**Interviewer:** The target is a TIR domain-containing protein from Microbacteriaceae, possibly just one domain of it. The binder is a nanobody.

Target sequence: MTKHIFLSFVEEDLALVRLFRGQAKNKKSALEFDDYSVKEPYNSTNATYIRSQISAKIRAASVTIVLIGDDTHKSEWVEWEIAKSVELGNKVIGVRLKAGVITPAALTNVRARVIGWDIDAIVLAIG

Starting nanobody: DVQLQASGGGSVQAGGSLRLSCVASQNLDDVIFMGWYRQVPGSQRERVALIIDSFTTYAGSVEGRFTISRDNAKNSIYLQMNNLKPEDSAVYYCRAFLDGGYWGQGTQVTVSS

Backbone model:
């Protein structure tokens, strides 16, 4: 059964995120990612719109995967996406994009599993 | 524009407590997130606590000692700081994100050993 995934990540990691998405497709995994390509810089008008659009995408997914790079733990918007994922009932896991990354506080607070970059292991972890 | 007025800083001995307050010039019903940040001279401002609706997160260095809360009737957020350590000495700033990010003026916290 295909799992609809909301990906939470920071703009700094976009190249790695694209590689992650491509690897999941090449393995013909049961993971289906939303068509969400780039997190835009937030400003007054964009923040209201982005909050609405992101909440709708989270609501449409069953699992949230937080892709953790060097800067992910600093992002208030990643923390917000984790908070909303929990509120809306998604299963939440973290995936390390590289060694030595700092886990976002919201993942630790909800005791989410944090695993390495392995598509097969990720599929097993989300069930 | 939203204006934020932080207060409640001061000097305290290690082990002591302080409560910071931040009053907004308008209601906080539509706030996306609010938080407390701190900065030591020569360092980047670091996030200490974040509140998103009822969801709260804390920096590891303050977890279990600090509590962020909000009182929408008073357009206020608070930071209760217990068991203070000299390492907690900094200028503390509140932040609210609504239609943009707004910062309060800093309030100095000094913890002596």
């Amino acid at each position: 059964m295909t799992k609809h995934i909301f990906l939470s990540f920071v703009e700094e990691d976009l190249a790695l995120v694209r590689l992650f998405r491509g690897q999941a497709k090449n393995k013909k995994s049961a993971l289906e990612f939303d068509d969400y390509s780039v997190k835009e810089p937030y400003n007054s008008t964009n923040a209201t719109y982005i909050r609405s659009q992101i909440s709708a995408k989270i609501r449409a997914a069953s699992v949230t995967i937080v892709l953790i790079g060097d800067d992910t733990h600093k992002s208030e918007w990643v923390e917000w996406e984790i908070a909303k994922s929990v509120e809306l009932g998604n299963k939440v896991i973290g995936v390390r994009l590289k060694a030595g990354v700092i886990t976002p506080a919201a993942l630790t607070n909800v005791r989410a599993r944090v695993i390495g970059w392995d598509i097969d292991a990720i599929v097993l972890a989300i069930g | 524009d939203v204006q934020l007025q932080a207060s409640g800083g001061g000097s305290v001995q290690a082990g002591g407590s302080l409560r910071l307050s931040c009053v907004a010039s308008q209601n906080l019903d539509d706030v996306i997130f609010m938080g407390w940040y701190r900065q030591v001279p020569g360092s980047q401002r670091e996030r200490v606590a974040l509140i998103i609706d009822s969801f709260t997160t804390y920096a590891g260095s303050v977890e279990g000692r600090f509590t962020i809360s909000r009182d929408n009737a008073k357009n206020s957020i608070y930071l209760q700081m217990n068991n203070l350590k000299p390492e907690d000495s900094a200028v503390y700033y509140c932040r609210a994100f609504l239609d943009g990010g707004y910062w309060g003026q800093g309030t100095q916290v000094t913890v002596s050993s």

Where do they meet?

**Designer:** At a mostly helical site, where the target presents acidic Glu76 and Glu79, aromatic Trp77 and Trp80, and a nonpolar patch around Ala83, Ala106 and Val110. Numbering is sequential along each chain, not by an antibody scheme. All structures and outcomes here are computed predictions, plausible but unverified by measurement.

**Interviewer:** Any binding penalty from I32H?

**Designer:** Yes, a large predicted penalty. In CDR1, Ile32 rests against the target's Arg51, Trp77 and Trp80. With histidine, no reliable complex emerges; a polar ring probably fits there less well than a compact aliphatic group.

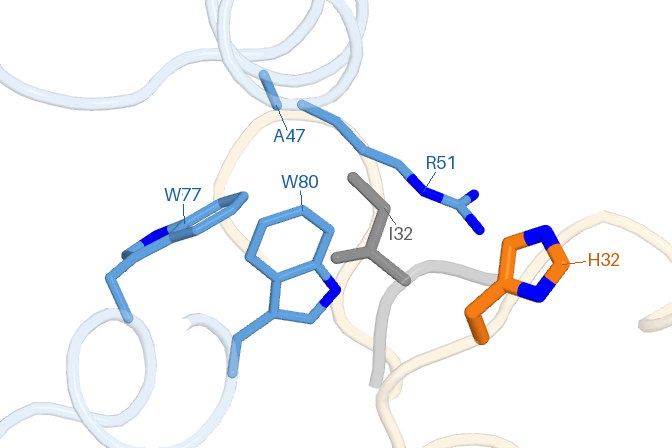
I32H overlaid on the earlier complex, with the old side chain gray, the new one orange, and target Arg51, Trp77 and Trp80 blue. Dashes in these pictures mark polar contacts in a single prediction; the text counts only contacts that most of the models share.

**Interviewer:** How does F55Y/L98F alter recognition of the target?

**Designer:** Predicted recognition worsens sharply. Phe55 in CDR2 covers the target's nonpolar patch, while Leu98 in CDR3 grazes target Ala47. This candidate cannot be placed reliably. Burying a hydroxyl may be costly, but either substitution could be responsible.

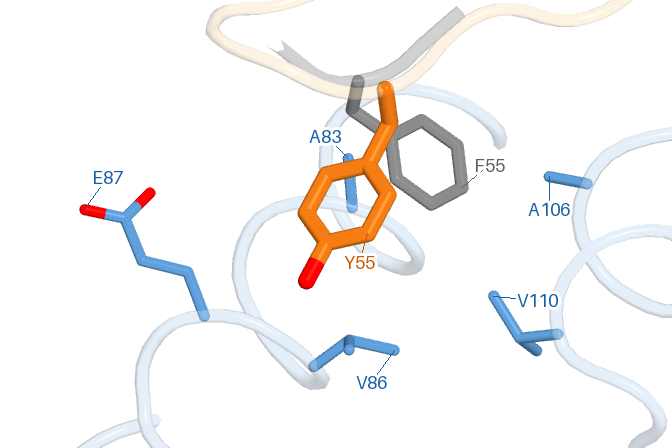
F55Y beside target Ala83, Ala106 and Val110.

**Interviewer:** How does F97L affect the thermodynamic favorability of binding?

**Designer:** It goes down steeply in the predictions, leaving no clear binding mode. Phe97 in CDR3 lies against target Trp77, and leucine probably cannot replace its flat aromatic face.

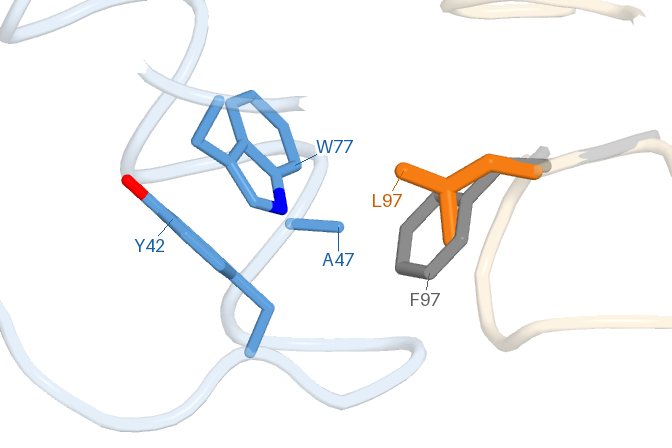
F97L overlaid on the earlier complex, near target Tyr42 and Trp77.

**Interviewer:** Should I expect F55M/T56Y to boost binding?

**Designer:** No, expect a large decline and an uncertain placement. The binder gives up its ring on the nonpolar patch and adds bulk at Thr56, which has a backbone hydrogen bond with target Asn109. Their effects cannot be separated.

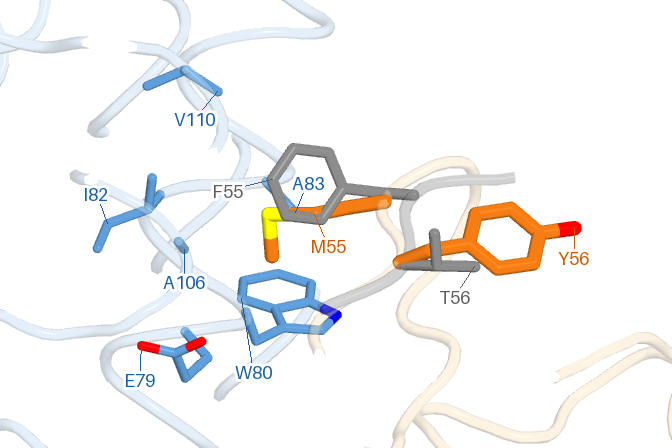
F55M/T56Y overlaid on the earlier complex, near target Glu79, Ala83 and Ala106.

**Interviewer:** What's the binding verdict on D30A/F55W?

**Designer:** Unfavorable: much weaker predicted binding, with no settled arrangement. Alanine removes a CDR1 charge that skims target Arg51, and tryptophan may be too large for the nonpolar patch. Either could matter.

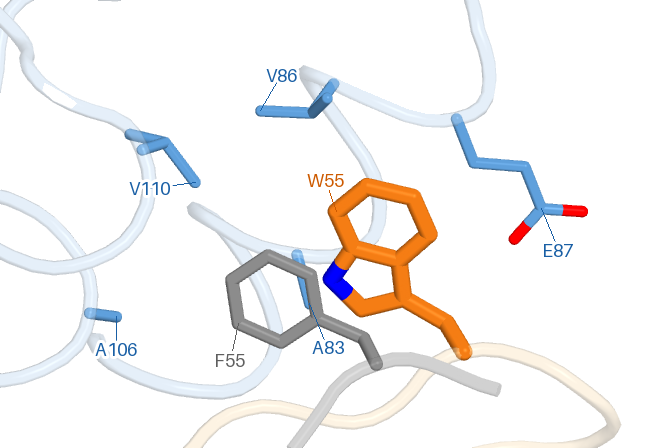
F55W beside target Ala83, Val86 and Val110.

**Interviewer:** Does I52R carry a binding penalty?

**Designer:** Yes, a heavy one is predicted, and the complex is ill-defined. Ile52 in CDR2 nestles against target Glu79, Trp80 and Ala83. Despite the nearby acid, this spot seems too snug for a long, charged side chain.

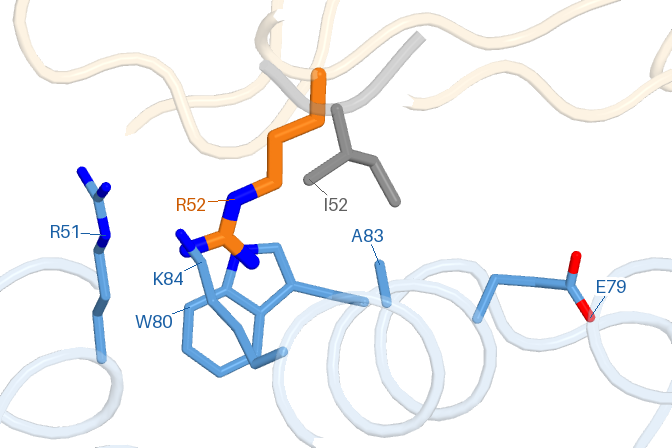
I52R overlaid on the earlier complex, near target Glu79, Trp80 and Ala83.

**Interviewer:** What happens to recognition with I32W/D99Q?

**Designer:** Modelled recognition becomes far worse, without a dependable orientation. Tryptophan may crowd the target's own tryptophans. Asp99 in CDR3 shares a backbone hydrogen bond with target Ser44; glutamine could keep that in principle, but its role is unresolved.

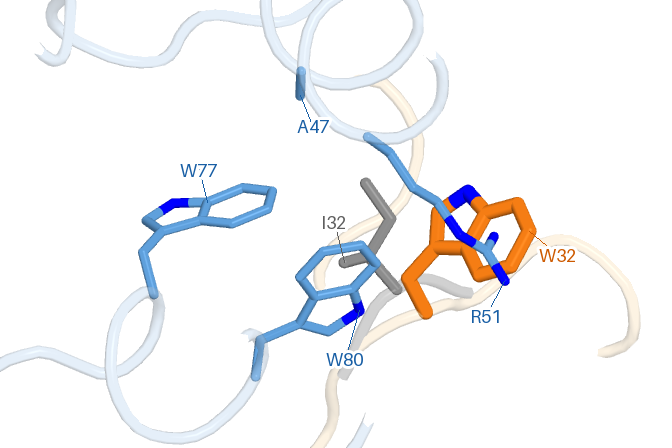
I32W overlaid on the earlier complex, near target Arg51, Trp77 and Trp80.

**Interviewer:** Is binding more or less favorable with D53H?

**Designer:** Much less, by prediction. Asp53 in CDR2 forms a salt bridge with target Lys84, though it also sits near the like-charged target Glu87. Histidine leaves the placement in doubt, suggesting that lost attraction outweighs any relief from repulsion.

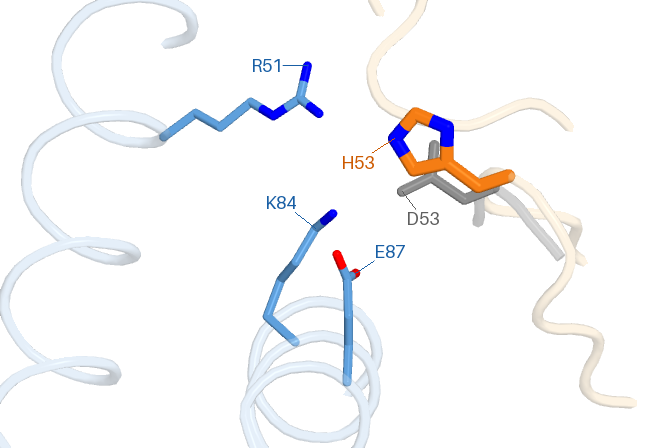
D53H overlaid on the earlier complex, near target Lys84 and Glu87.

**Interviewer:** Is L50Y likely to boost binding?

**Designer:** No, expect a steep decline. Leu50 in CDR2 fits against target Glu76 and Glu79. Tyrosine yields no convincing complex, perhaps because its ring crowds those acids.

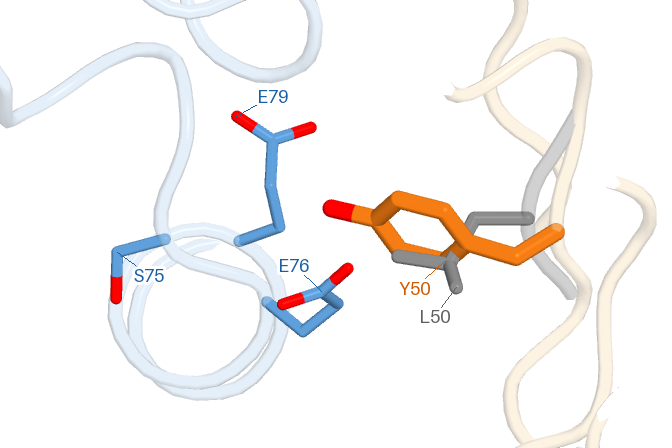
L50Y overlaid on the earlier complex, near target Glu76 and Glu79.

**Interviewer:** And the verdict on D53S?

**Designer:** Unfavorable: far weaker computed binding, with the geometry unresolved. Small serine fares badly just as histidine does, which points toward lost negative charge more than crowding.

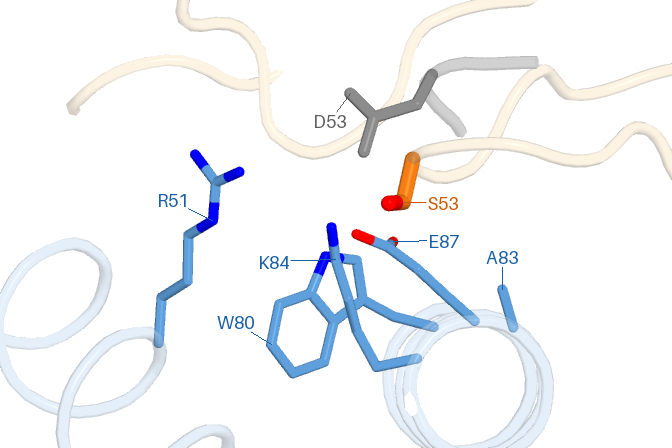
D53S overlaid on the earlier complex, near target Lys84 and Glu87.

**Interviewer:** Any binding penalty from G100T?

**Designer:** None is predicted, and no bonus either. Gly100 in CDR3 only brushes target Ser44, and threonine finds no lasting partner. The starting nanobody remains the baseline, with none of these substitutions kept.

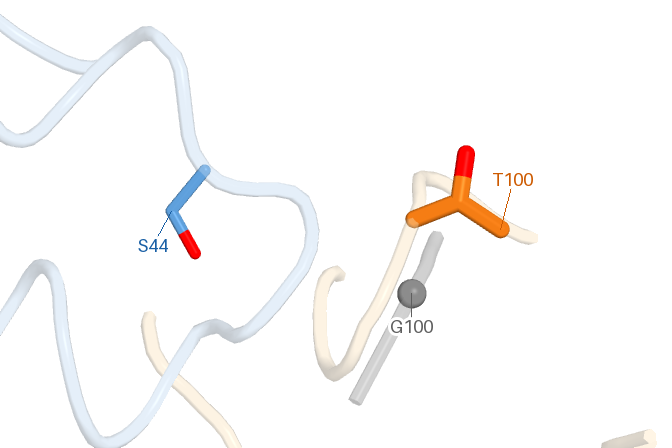
G100T near target Ser44.

**Interviewer:** How does I32V/F97Y alter recognition?

**Designer:** Predicted recognition improves, and this candidate becomes the baseline. Binder Val32 still meets target Arg51, Trp77 and Trp80, while binder Tyr97 keeps a ring against that same Trp77. Both preserve the original kind of side chain, but the unchanged contacts don't reveal which helps, or why.

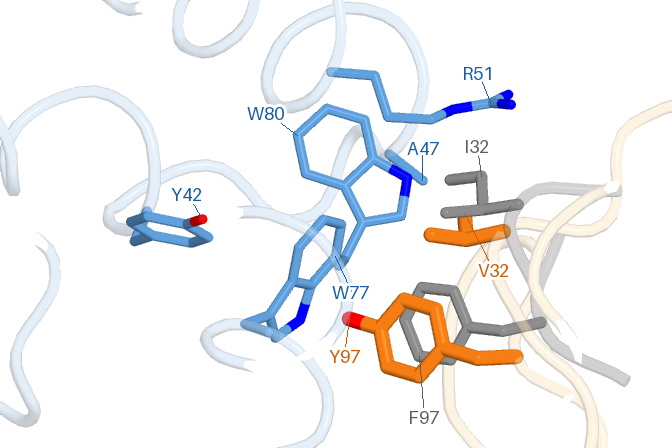
I32V/F97Y beside target Arg51, Trp77 and Trp80.

**Interviewer:** How does M34S/R95K affect the favorability of binding?

**Designer:** It goes up in the predictions, so both substitutions join the baseline. In CDR3, Lys95 preserves arginine's salt bridge to target Glu76. Position 34 in CDR1 has no stable target contact before or after. Binder Arg47 and Leu50 actually lose touch with target Glu76, including Arg47's salt bridge, so contacts don't explain the gain.

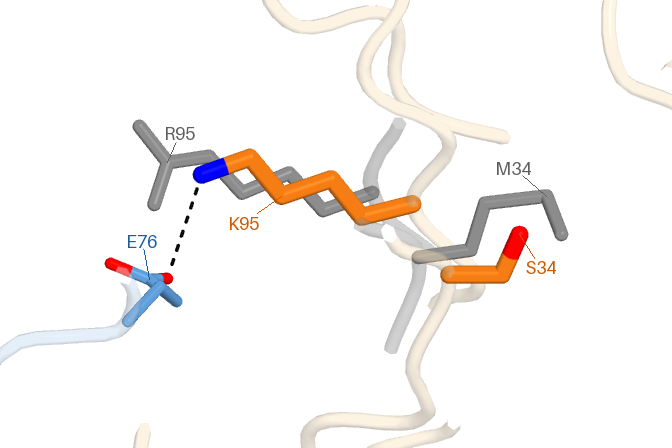
M34S/R95K with target Glu76.

**Interviewer:** Should I expect G101D to boost binding?

**Designer:** Yes, a boost is predicted, and it is carried forward. Neither glycine nor aspartate at this CDR3 position steadily touches the target. Binder Leu50 regains target Glu76, while binder Ile52 loses target Ala83. The benefit may be indirect, through the loop's shape.

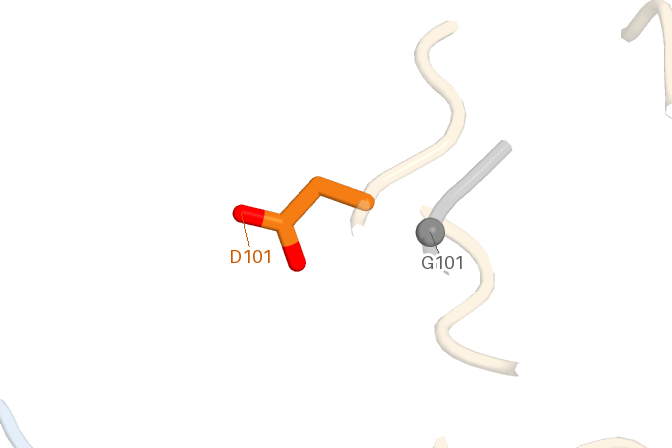
G101D, with no target residue close enough to draw.

**Interviewer:** What's the binding verdict on V32Y?

**Designer:** Unfavorable: much weaker predicted binding, so valine stays. Tyrosine keeps target Arg51 and Trp77 but trades Trp80 for Ala47. Binder Ile52 recovers target Ala83, and binder Asp53 regains a lapsed salt bridge to target Lys84, without compensating. Together with histidine and tryptophan, this suggests that rings fit poorly here.

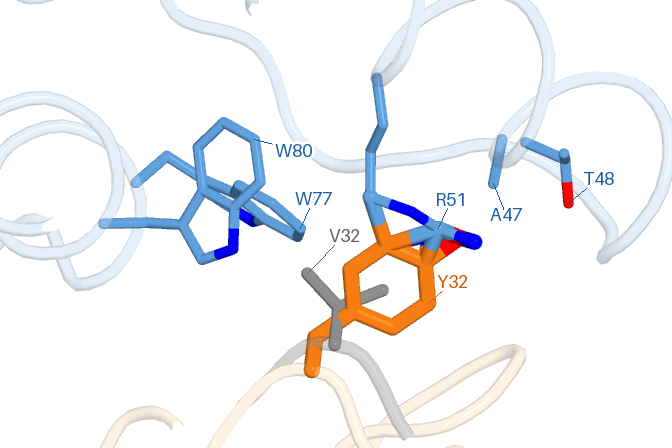
V32Y beside target Ala47, Arg51, Trp77 and Trp80.

**Interviewer:** Is there a binding penalty from D30N/K95V?

**Designer:** Yes, a severe predicted penalty, with no trustworthy placement, so the baseline stands. Valine cannot form the salt bridge to target Glu76. That is the likelier cause, although asparagine also removes a charge near target Arg51.

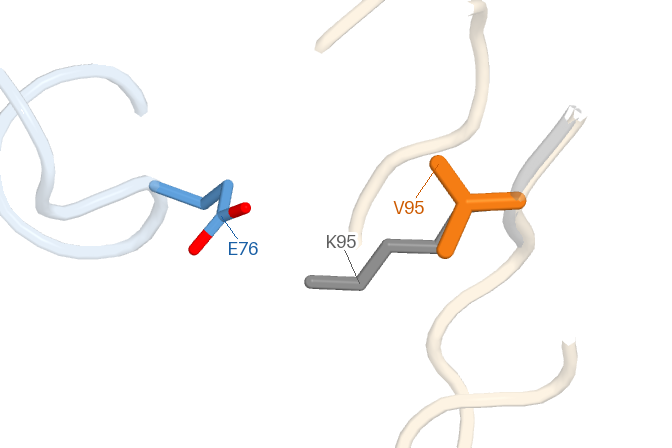
K95V overlaid on the earlier complex, near target Glu76.

**Interviewer:** How does Y58W change recognition?

**Designer:** Modelled recognition improves, and the substitution is kept. Tyr58 in CDR2 hardly reaches target Ala105, whereas tryptophan lies against target Asn109, with a backbone hydrogen bond between the residues. Binder Ile52 and Phe55 gain contact with target Ala83 and Val86, respectively. In exchange, binder Thr56 loses its bond to target Asn109, and binder Thr57 loses its hydrogen bond to target Glu79 and its contact with Ala105. The broader ring may reseat the loop.

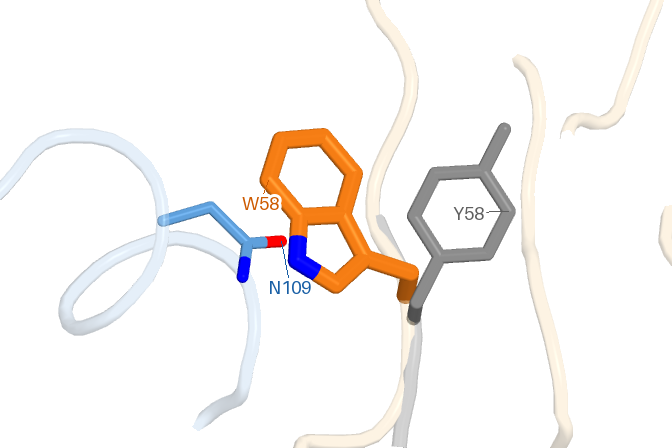
Y58W beside target Asn109.

**Interviewer:** Which candidate is best overall?

**Designer:** The one carrying I32V/M34S/Y58W/R95K/F97Y/G101D. It is predicted to bind far better than the start, and its interface is modelled with confidence.

Final sequence: DVQLQASGGGSVQAGGSLRLSCVASQNLDDVVFSGWYRQVPGSQRERVALIIDSFTTWAGSVEGRFTISRDNAKNSIYLQMNNLKPEDSAVYYCKAYLDGDYWGQGTQVTVSS

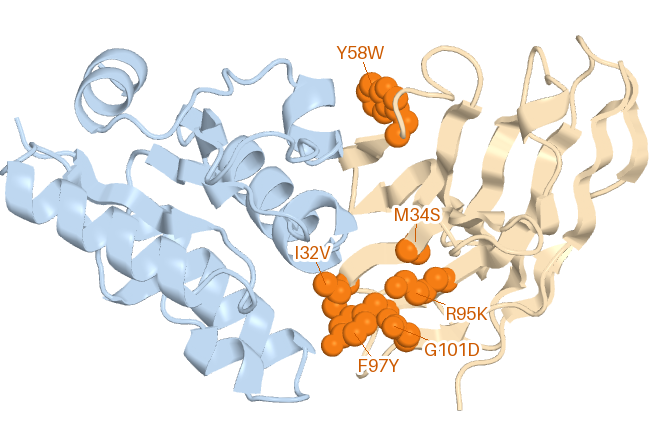
The whole final complex, with the target pale blue, the binder pale orange, and side chains that differ from the start as orange spheres.

**Interviewer:** So what does this target want from a binder?

**Designer:** The predictions favor positive and polar partners for its acids. Target Glu76 takes a salt bridge from binder Lys95 and a hydrogen bond from framework Tyr37, while target Glu79 pairs with framework Arg47.

Around target Trp77, they favor a compact aliphatic residue at binder position 32 and an aromatic one at 97, alongside Phe33. In CDR2, they favor aliphatic Leu50 and Ile52, Phe55 on the nonpolar patch, and Trp58 against target Asn109. Binder Asp53 seems worth keeping, although its salt bridge is absent from the final complex, and Asp101 helps without a steady contact.

On the binder, they argue against rings at 32, tyrosine at 50, arginine at 52, leucine at 97, and removing the charge at 53. Replacing Phe55 or neutralizing position 95 also looks risky, though that evidence comes only from paired substitutions.